# Shaping a minibinder for an ImmA/IrrE family metallo-endopeptidase

The target is an ImmA/IrrE family metallo-endopeptidase from Mycobacteriaceae.

Target sequence: MTLRRGFKSESERIAAEQRQRLDLEADAPINPFALLSSHGITIRTPRDVHAMAVMPADTVEILTVGADYWSAITVRTPAGTVVVHNPQHERPRQHSNLTHELAHVLLGHTPGALQTVGGCVMRDFDEIQEEEAACLGDTLLAPRAALATAARRRLNLMQTAEWLGASTQLTRYRANTTGITRQYRGFASS

Starting binder: MSEEEEEEKEKMLKFAERLVQNLEEFAEKVEKDKDNEELQEALILFIGMVAAFIKSVIKKFSR

A model of the two together, with the target as the first chain:
């Protein structure tokens, strides 16, 4: 599946705008929890839901034991938009899960609704939305400007990932796909 | 699919079934207290979590 023309550039612009929203420089790390909160989005965990209304006893346990099988979901409620996320993932993955969900919100994607257009076309639209959310979500957390600053400061891959609050895997992927590894030789070589 | 993957699939399907059973039990609790907005919101969030879990299991084991 190929992203529409200009989407990657648009994603970088959005990432800068979201940083400006929090009074951050375009090349600064961003806290996804603060970013979602600035949009009026409530972030909850299974334990938070349990505290609201005691769920059957093994519900939270199952969701934590099955931590690799779910990441996050956006739910629109009468009280507002809620993102429920898996707190058992390592923090960098939690950050990516949150920016991924925020990307769906920023792009106006409709969660969970099936649209019938010849059966097969609906699958293509869902895949496009997920590709867009992945691209924008990754960009929100690790924009090219921040990677360039990390490279100029001579941070290695692990130091950059820690600084951004992103995984080393995501940081390497972003540095490669944005051309930072080509522009700053040695940056992601370890 | 390896024997280890088949055992993991069966375990995750049992978890999914248990989550659905727990959701049904919780929905009965919410029905008994219909005016409780916090319970109704919790039910909506619970449905979302179960859906997220099931979708991920299907995605992982349908490839």

Every structure and binding effect described here is computed, not measured.

## The target's strands and the rim around D58

Trial 1 makes the swap L45K in binder helix 2, where leucine rests against target V49, M52 and the strand residues V75, V82 and V84. Does it improve binding, or is it a liability?

Prediction: It's a serious liability, and the starting design remains the incumbent. No reliable bound arrangement emerges. Burying lysine's charge among nonpolar side chains is probably too costly.

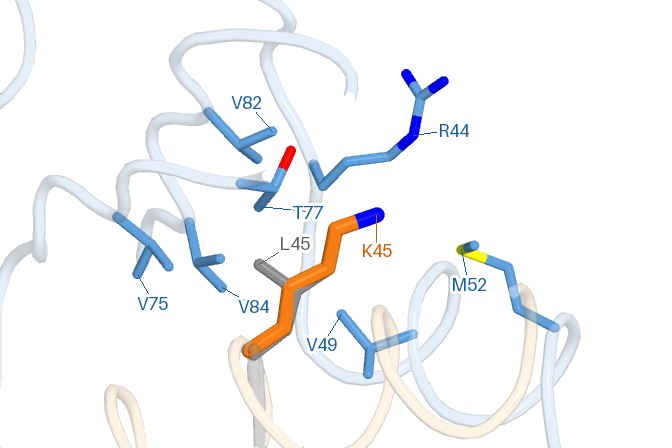
L45K near target V49, M52, V75, V82 and V84, with the old side chain gray, the new one orange and target residues blue. Each close-up shows one of several predicted models, with close polar atoms joined by dashes; some don't hold up in repeat predictions, and the text doesn't count them.

In trial 2, N22L replaces a helix 1 asparagine that touches target P56 and hydrogen-bonds to D58 and T59. Should it strengthen or weaken binding?

Prediction: It should weaken it. Leucine reaches the same target residues but cannot make the hydrogen bonds, and binder E25 leaves target P56. This spot seems to need polar pairing as well as fit.

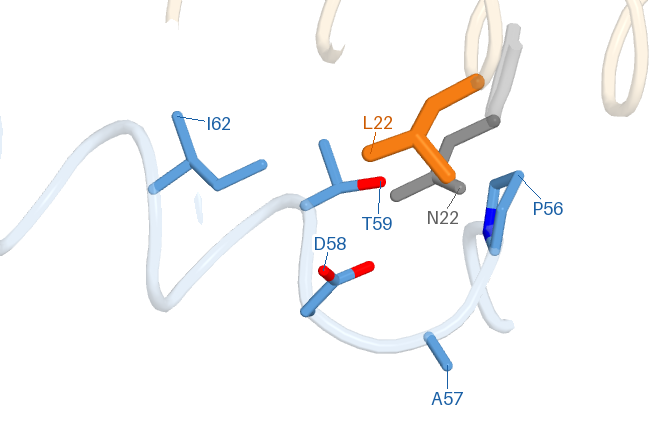
N22L beside target P56, D58 and T59.

Trial 3 combines E8D, F15M and N22P. Binder E8 hydrogen-bonds to and leans on target Y69, F15 covers target I62 and V65, and N22 bonds to target D58 and T59. Is this an improvement over the incumbent?

Prediction: No, it's a step backward. Binder D8 keeps only the hydrogen bond, M15 shifts to target V65, G66 and Y69, and P22 touches only target P56. Losing the asparagine's bonds again may contribute, though the swaps cannot be judged separately.

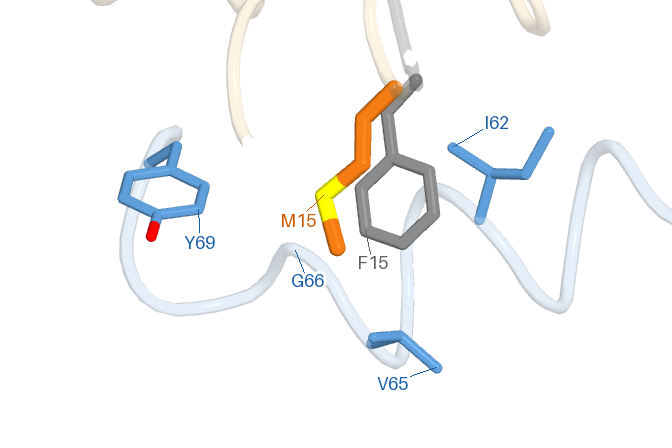
F15M with target I62, V65, G66 and Y69.

## Binder contacts from the target's A53 loop outward

Trial 4 tries A42V in helix 2, where alanine contacts only target M52. True or false: it strengthens binding.

Prediction: True, binding improves, and A42V enters the incumbent. Valine reaches target V49 and A53 as well as M52, probably filling nonpolar space that alanine leaves empty. Elsewhere, binder F53 gains target L63, while binder L39 and L45 lose target A53 and V84, respectively.

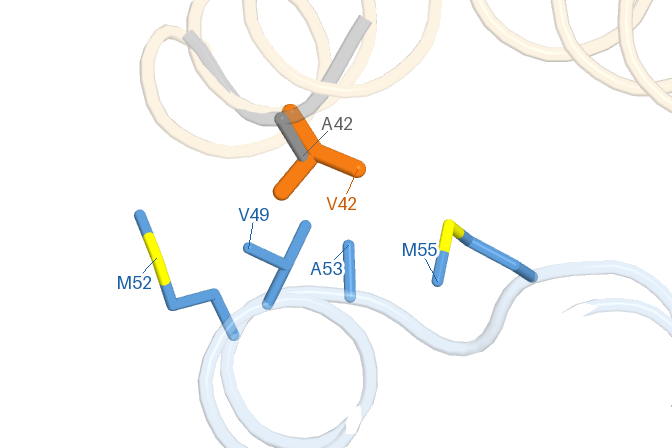
A42V among target V49, M52, A53 and M55.

Trial 5 applies K59R to a helix 2 lysine with no lasting target contact. How does the binder compare with the incumbent?

Prediction: It binds comparably, and the swap is not kept. Arginine only grazes target E130, so exchanging one positive side chain for another at this fringe likely matters little.

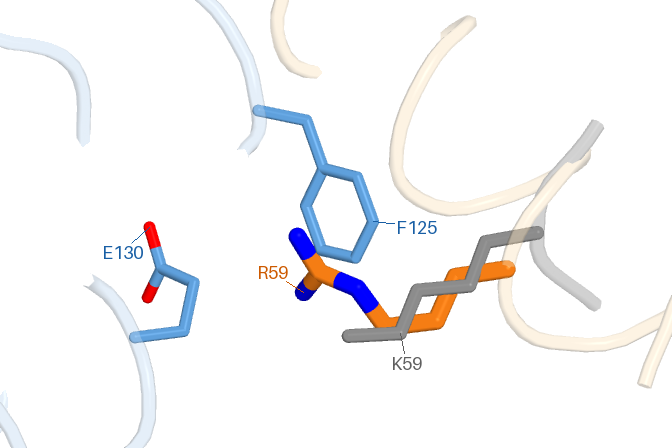
K59R near target F125 and E130.

In trial 6, L19G replaces a helix 1 leucine lying against target T59, I62 and L63. Does it compromise binding?

Prediction: Yes, severely. Glycine holds no contact with the target. Removing the side chain probably leaves a cavity, and glycine's flexibility may also loosen the helix.

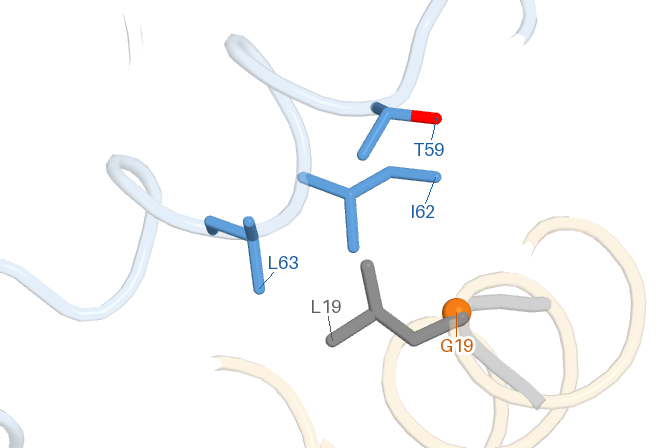
L19G opposite target T59, I62 and L63.

Trial 7 brings F26P, I44L and F46M. Binder F26 lies over target A53, M55 and P56, I44 skims target V75 through P78, and F46 meets target M55, P56 and T59. Do they improve binding, or are they a liability?

Prediction: They improve it, and all three join A42V in the incumbent. Binder P26 touches target V54, L44 brushes target V75, and M46 keeps target M55 and P56. Binder K29 and L39 also settle against target V54, and binder E41 forms a salt bridge with target R44, although a few other contacts lapse. Shedding two bulky rings may let the binder sit better against the loop, but no single swap can claim the gain.

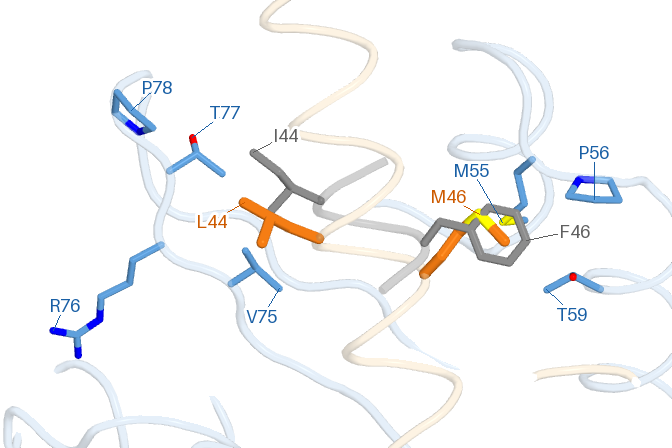
F46M and I44L with target M55, P56, T59 and V75 through P78.

## Along the face of binder helix 2

Trial 8 makes M46L, I47G and S56N. Binder M46 contacts target M55 and P56, I47 has no regular partner, and S56 rests on target Y69 and hydrogen-bonds to its backbone. Should binding strengthen or weaken?

Prediction: It should weaken sharply. Binder N56 preserves serine's contacts, but L46 keeps only target M55, and G47 merely skims target C120 and M122. Binder P26 and K29 both lose target V54. A mid-helix glycine and a poorer fit at position 46 are plausible causes.

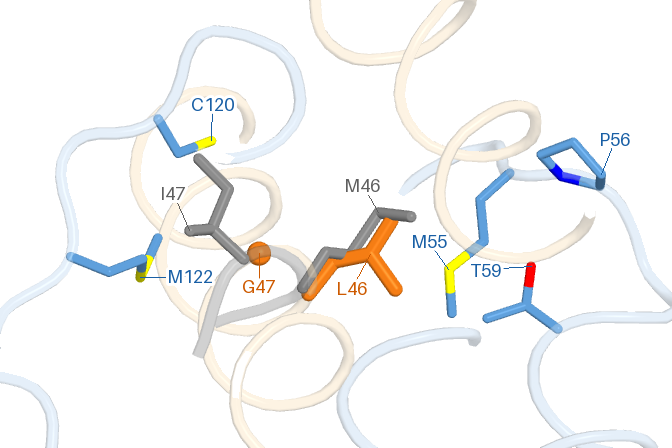
M46L and I47G with target M55, P56, T59, C120 and M122.

Trial 9 introduces Q40R, A52Q and K55Q. Binder Q40 and K55 have no consistent target contact, while binder A52 lightly touches target Y69 and I73. Is this an improvement over the incumbent?

Prediction: No, it's on par, and the incumbent stands. Binder R40 and Q55 stay unengaged. Binder Q52 lies against target W70 and I73 and hydrogen-bonds to the backbone of S71 and A72. However, binder M49 trades target P46 and V49 for W70, which may offset those gains.

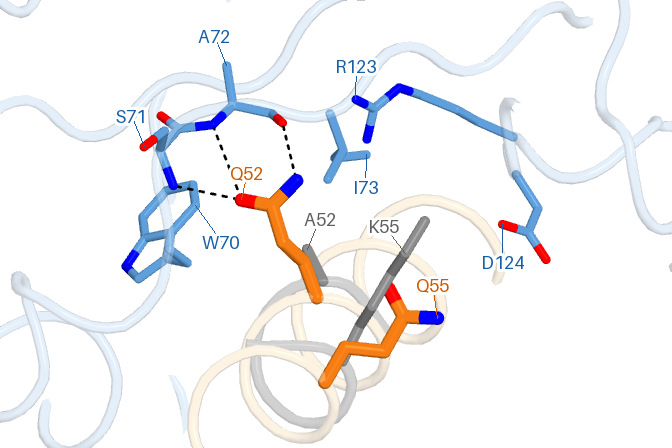
A52Q and K55Q with target W70 through I73, R123 and D124.

Trial 10 combines L19S, L39W and M49K. Binder L19 contacts target T59 and I62, L39 meets target V54, and M49 nestles among target P46, V49, M55, L63, I73 and V84. True or false: these swaps strengthen binding.

Prediction: False; binding gets much weaker. The complex cannot be modelled with confidence. A charge in the methionine's greasy pocket is a likely culprit, though the small polar serine and bulky tryptophan could also hurt.

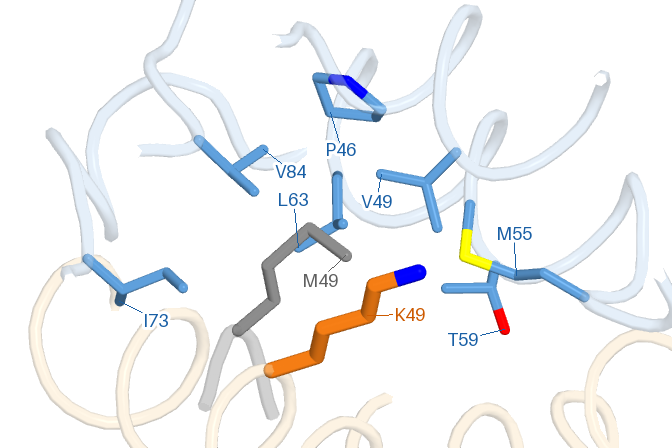
M49K overlaid on the incumbent's pose, with target P46, V49, M55, L63, I73 and V84.

Trial 11 tries L39R, L45I and M49S. Binder L39 touches target V54, L45 sits on target V49, V75, V82 and V84, and M49 occupies the adjoining pocket. How does the binder compare with the incumbent?

Prediction: It binds far worse, with no dependable placement on the target. Serine is probably too short and polar for the pocket, while arginine's charge and isoleucine's different branching may add to the damage.

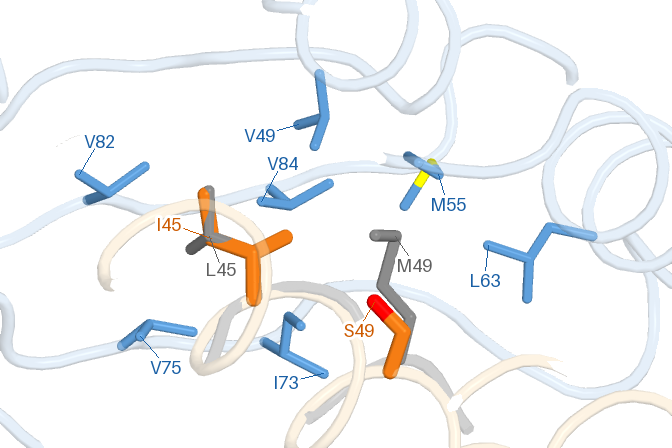
L45I and M49S with target V49, M55, L63, I73, V75, V82 and V84.

## The target's V54 loop, Y69 loop and flanking charges

In trial 12, P26V replaces the helix 1 proline that touches target V54. Does it compromise binding?

Prediction: Yes, it does. Valine contacts target P56 instead, binder K29 and L39 lose target V54, and the salt bridge from binder E41 to target R44 disappears. Those contacts arrived in trial 7, suggesting that proline shapes the helix in a way that supports them.

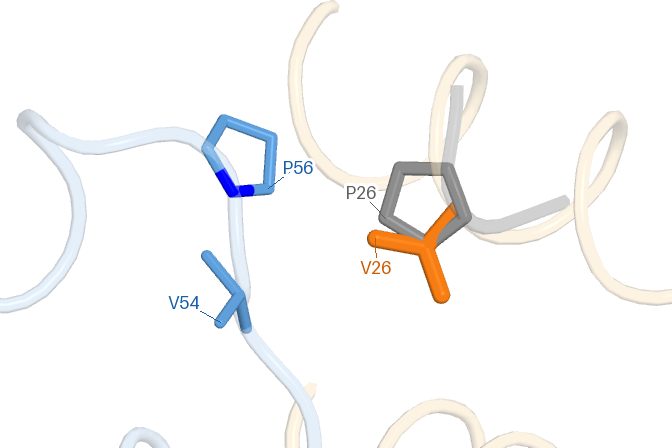
P26V beside target V54 and P56.

Trial 13 makes E8N, M46F and F53Y. Binder E8 hydrogen-bonds to target Y69, M46 meets target M55 and P56, and F53 covers target I62, G66 and Y69. Do they improve binding, or are they a liability?

Prediction: They're a major liability. Binder N8 keeps the hydrogen bond, F46 exchanges target P56 for T59, and Y53 holds target G66 but trades I62 and Y69 for L63. The salt bridge to target R44 also goes. Tyrosine's hydroxyl may fit poorly here, or the restored ring at 46 may disturb the binder's seating.

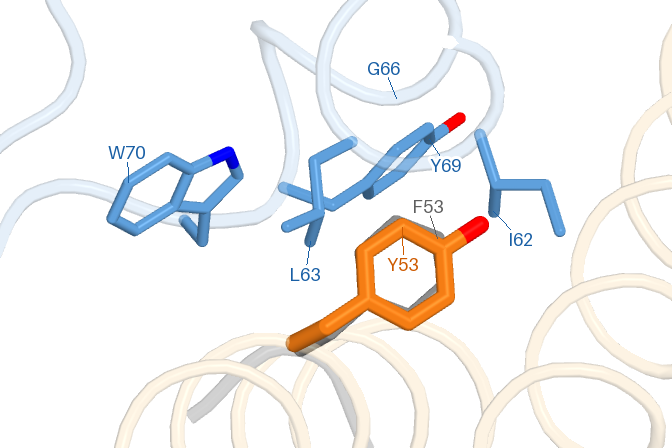
F53Y with target I62, L63, G66, Y69 and W70.

Trial 14 brings L44F, A52I and F53M. Binder L44 just brushes target V75, A52 grazes target Y69 and I73, and F53 spans target I62, G66 and Y69. Should binding strengthen or weaken?

Prediction: It should weaken greatly. Binder F44 gains target T77 and P78, and I52 fits against target W70 and I73, but M53 retains only target Y69. Binder E8 loses its hydrogen bond, and P26 and K29 leave target V54. The added bulk may displace the binder, or methionine may be a poor substitute for the ring.

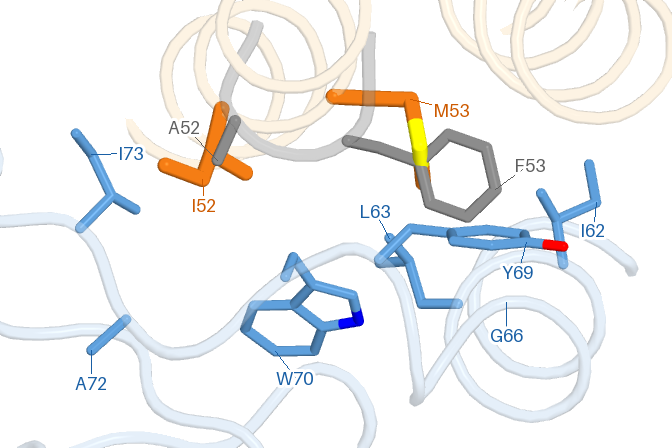
F53M and A52I with target I62, G66, Y69, W70 and I73.

Trial 15 combines L19M, E38V and E41T. Binder L19 contacts target T59 and I62, E38 leans on target M52, and E41 touches target M52 and T77 while forming a salt bridge with R44. Is this an improvement over the incumbent?

Prediction: No, it's a large step backward. Binder M19 keeps leucine's partners and adds target L63, but V38 only skims target M52 and A53, and T41 keeps just target T77. The lost salt bridge may matter, and both valine and threonine are poorer helix formers than glutamate.

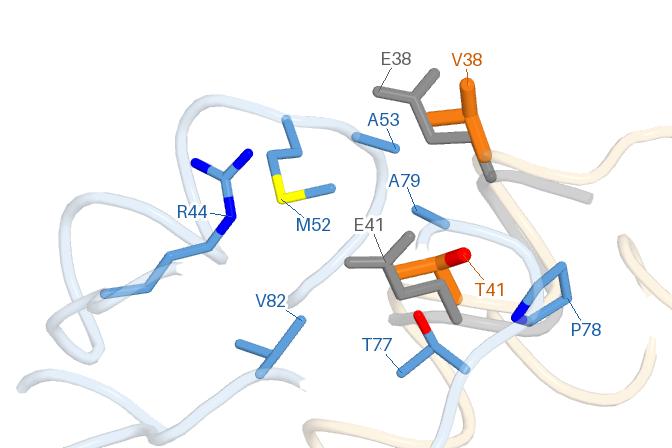
E41T and E38V with target R44, M52, A53 and T77.

In trial 16, R18Q replaces a helix 1 arginine that touches target I62 and forms a salt bridge with D58. True or false: it strengthens binding.

Prediction: False; binding gets much weaker. Glutamine still touches target I62 but has no charge to pair with D58, making the lost salt bridge the likely cause.

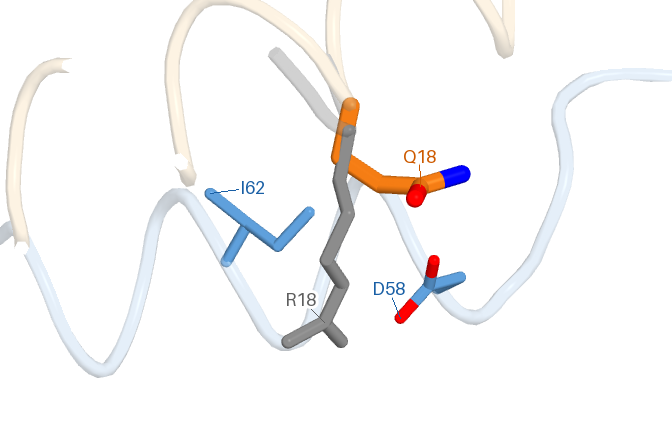
R18Q beside target D58 and I62.

## The whole interface

The best design is the trial 7 incumbent, carrying F26P, A42V, I44L and F46M. It is predicted to bind far better than the start, with a confidently modelled interface.

Final binder: MSEEEEEEKEKMLKFAERLVQNLEEPAEKVEKDKDNEELQEVLLLMIGMVAAFIKSVIKKFSR

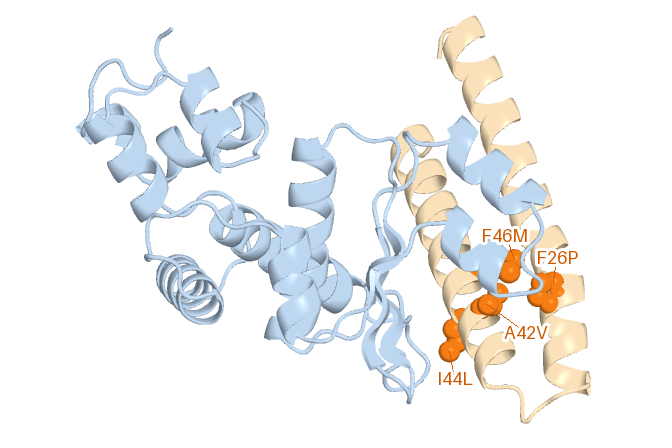
The final complex, with the target pale blue, the binder pale orange and side chains changed from the start as orange spheres.

## What this target wants from a binder

The predictions favor a nonpolar core: binder L45 against the target's strand valines, V42 beside target V49 and M52, and L19 on target T59 and I62. Binder M49 in its pocket, M46 by target M55 and P56, and F53 near target Y69 also look worth keeping, though they were changed only alongside other swaps. At binder position 26, proline is favored over valine.

Around that core, they favor matched polar partners: binder R18 for the charge of target D58, N22 for hydrogen bonds to target D58 and T59, and, less certainly, E41 for target R44. Binder position 59, and apparently 40 and 55, tolerate other polar side chains.

They argue against burying charge in the core, shrinking its side chains to glycine or serine, and giving up the polar bonds to target D58. Extra contacts at the edge offer little when established ones are lost.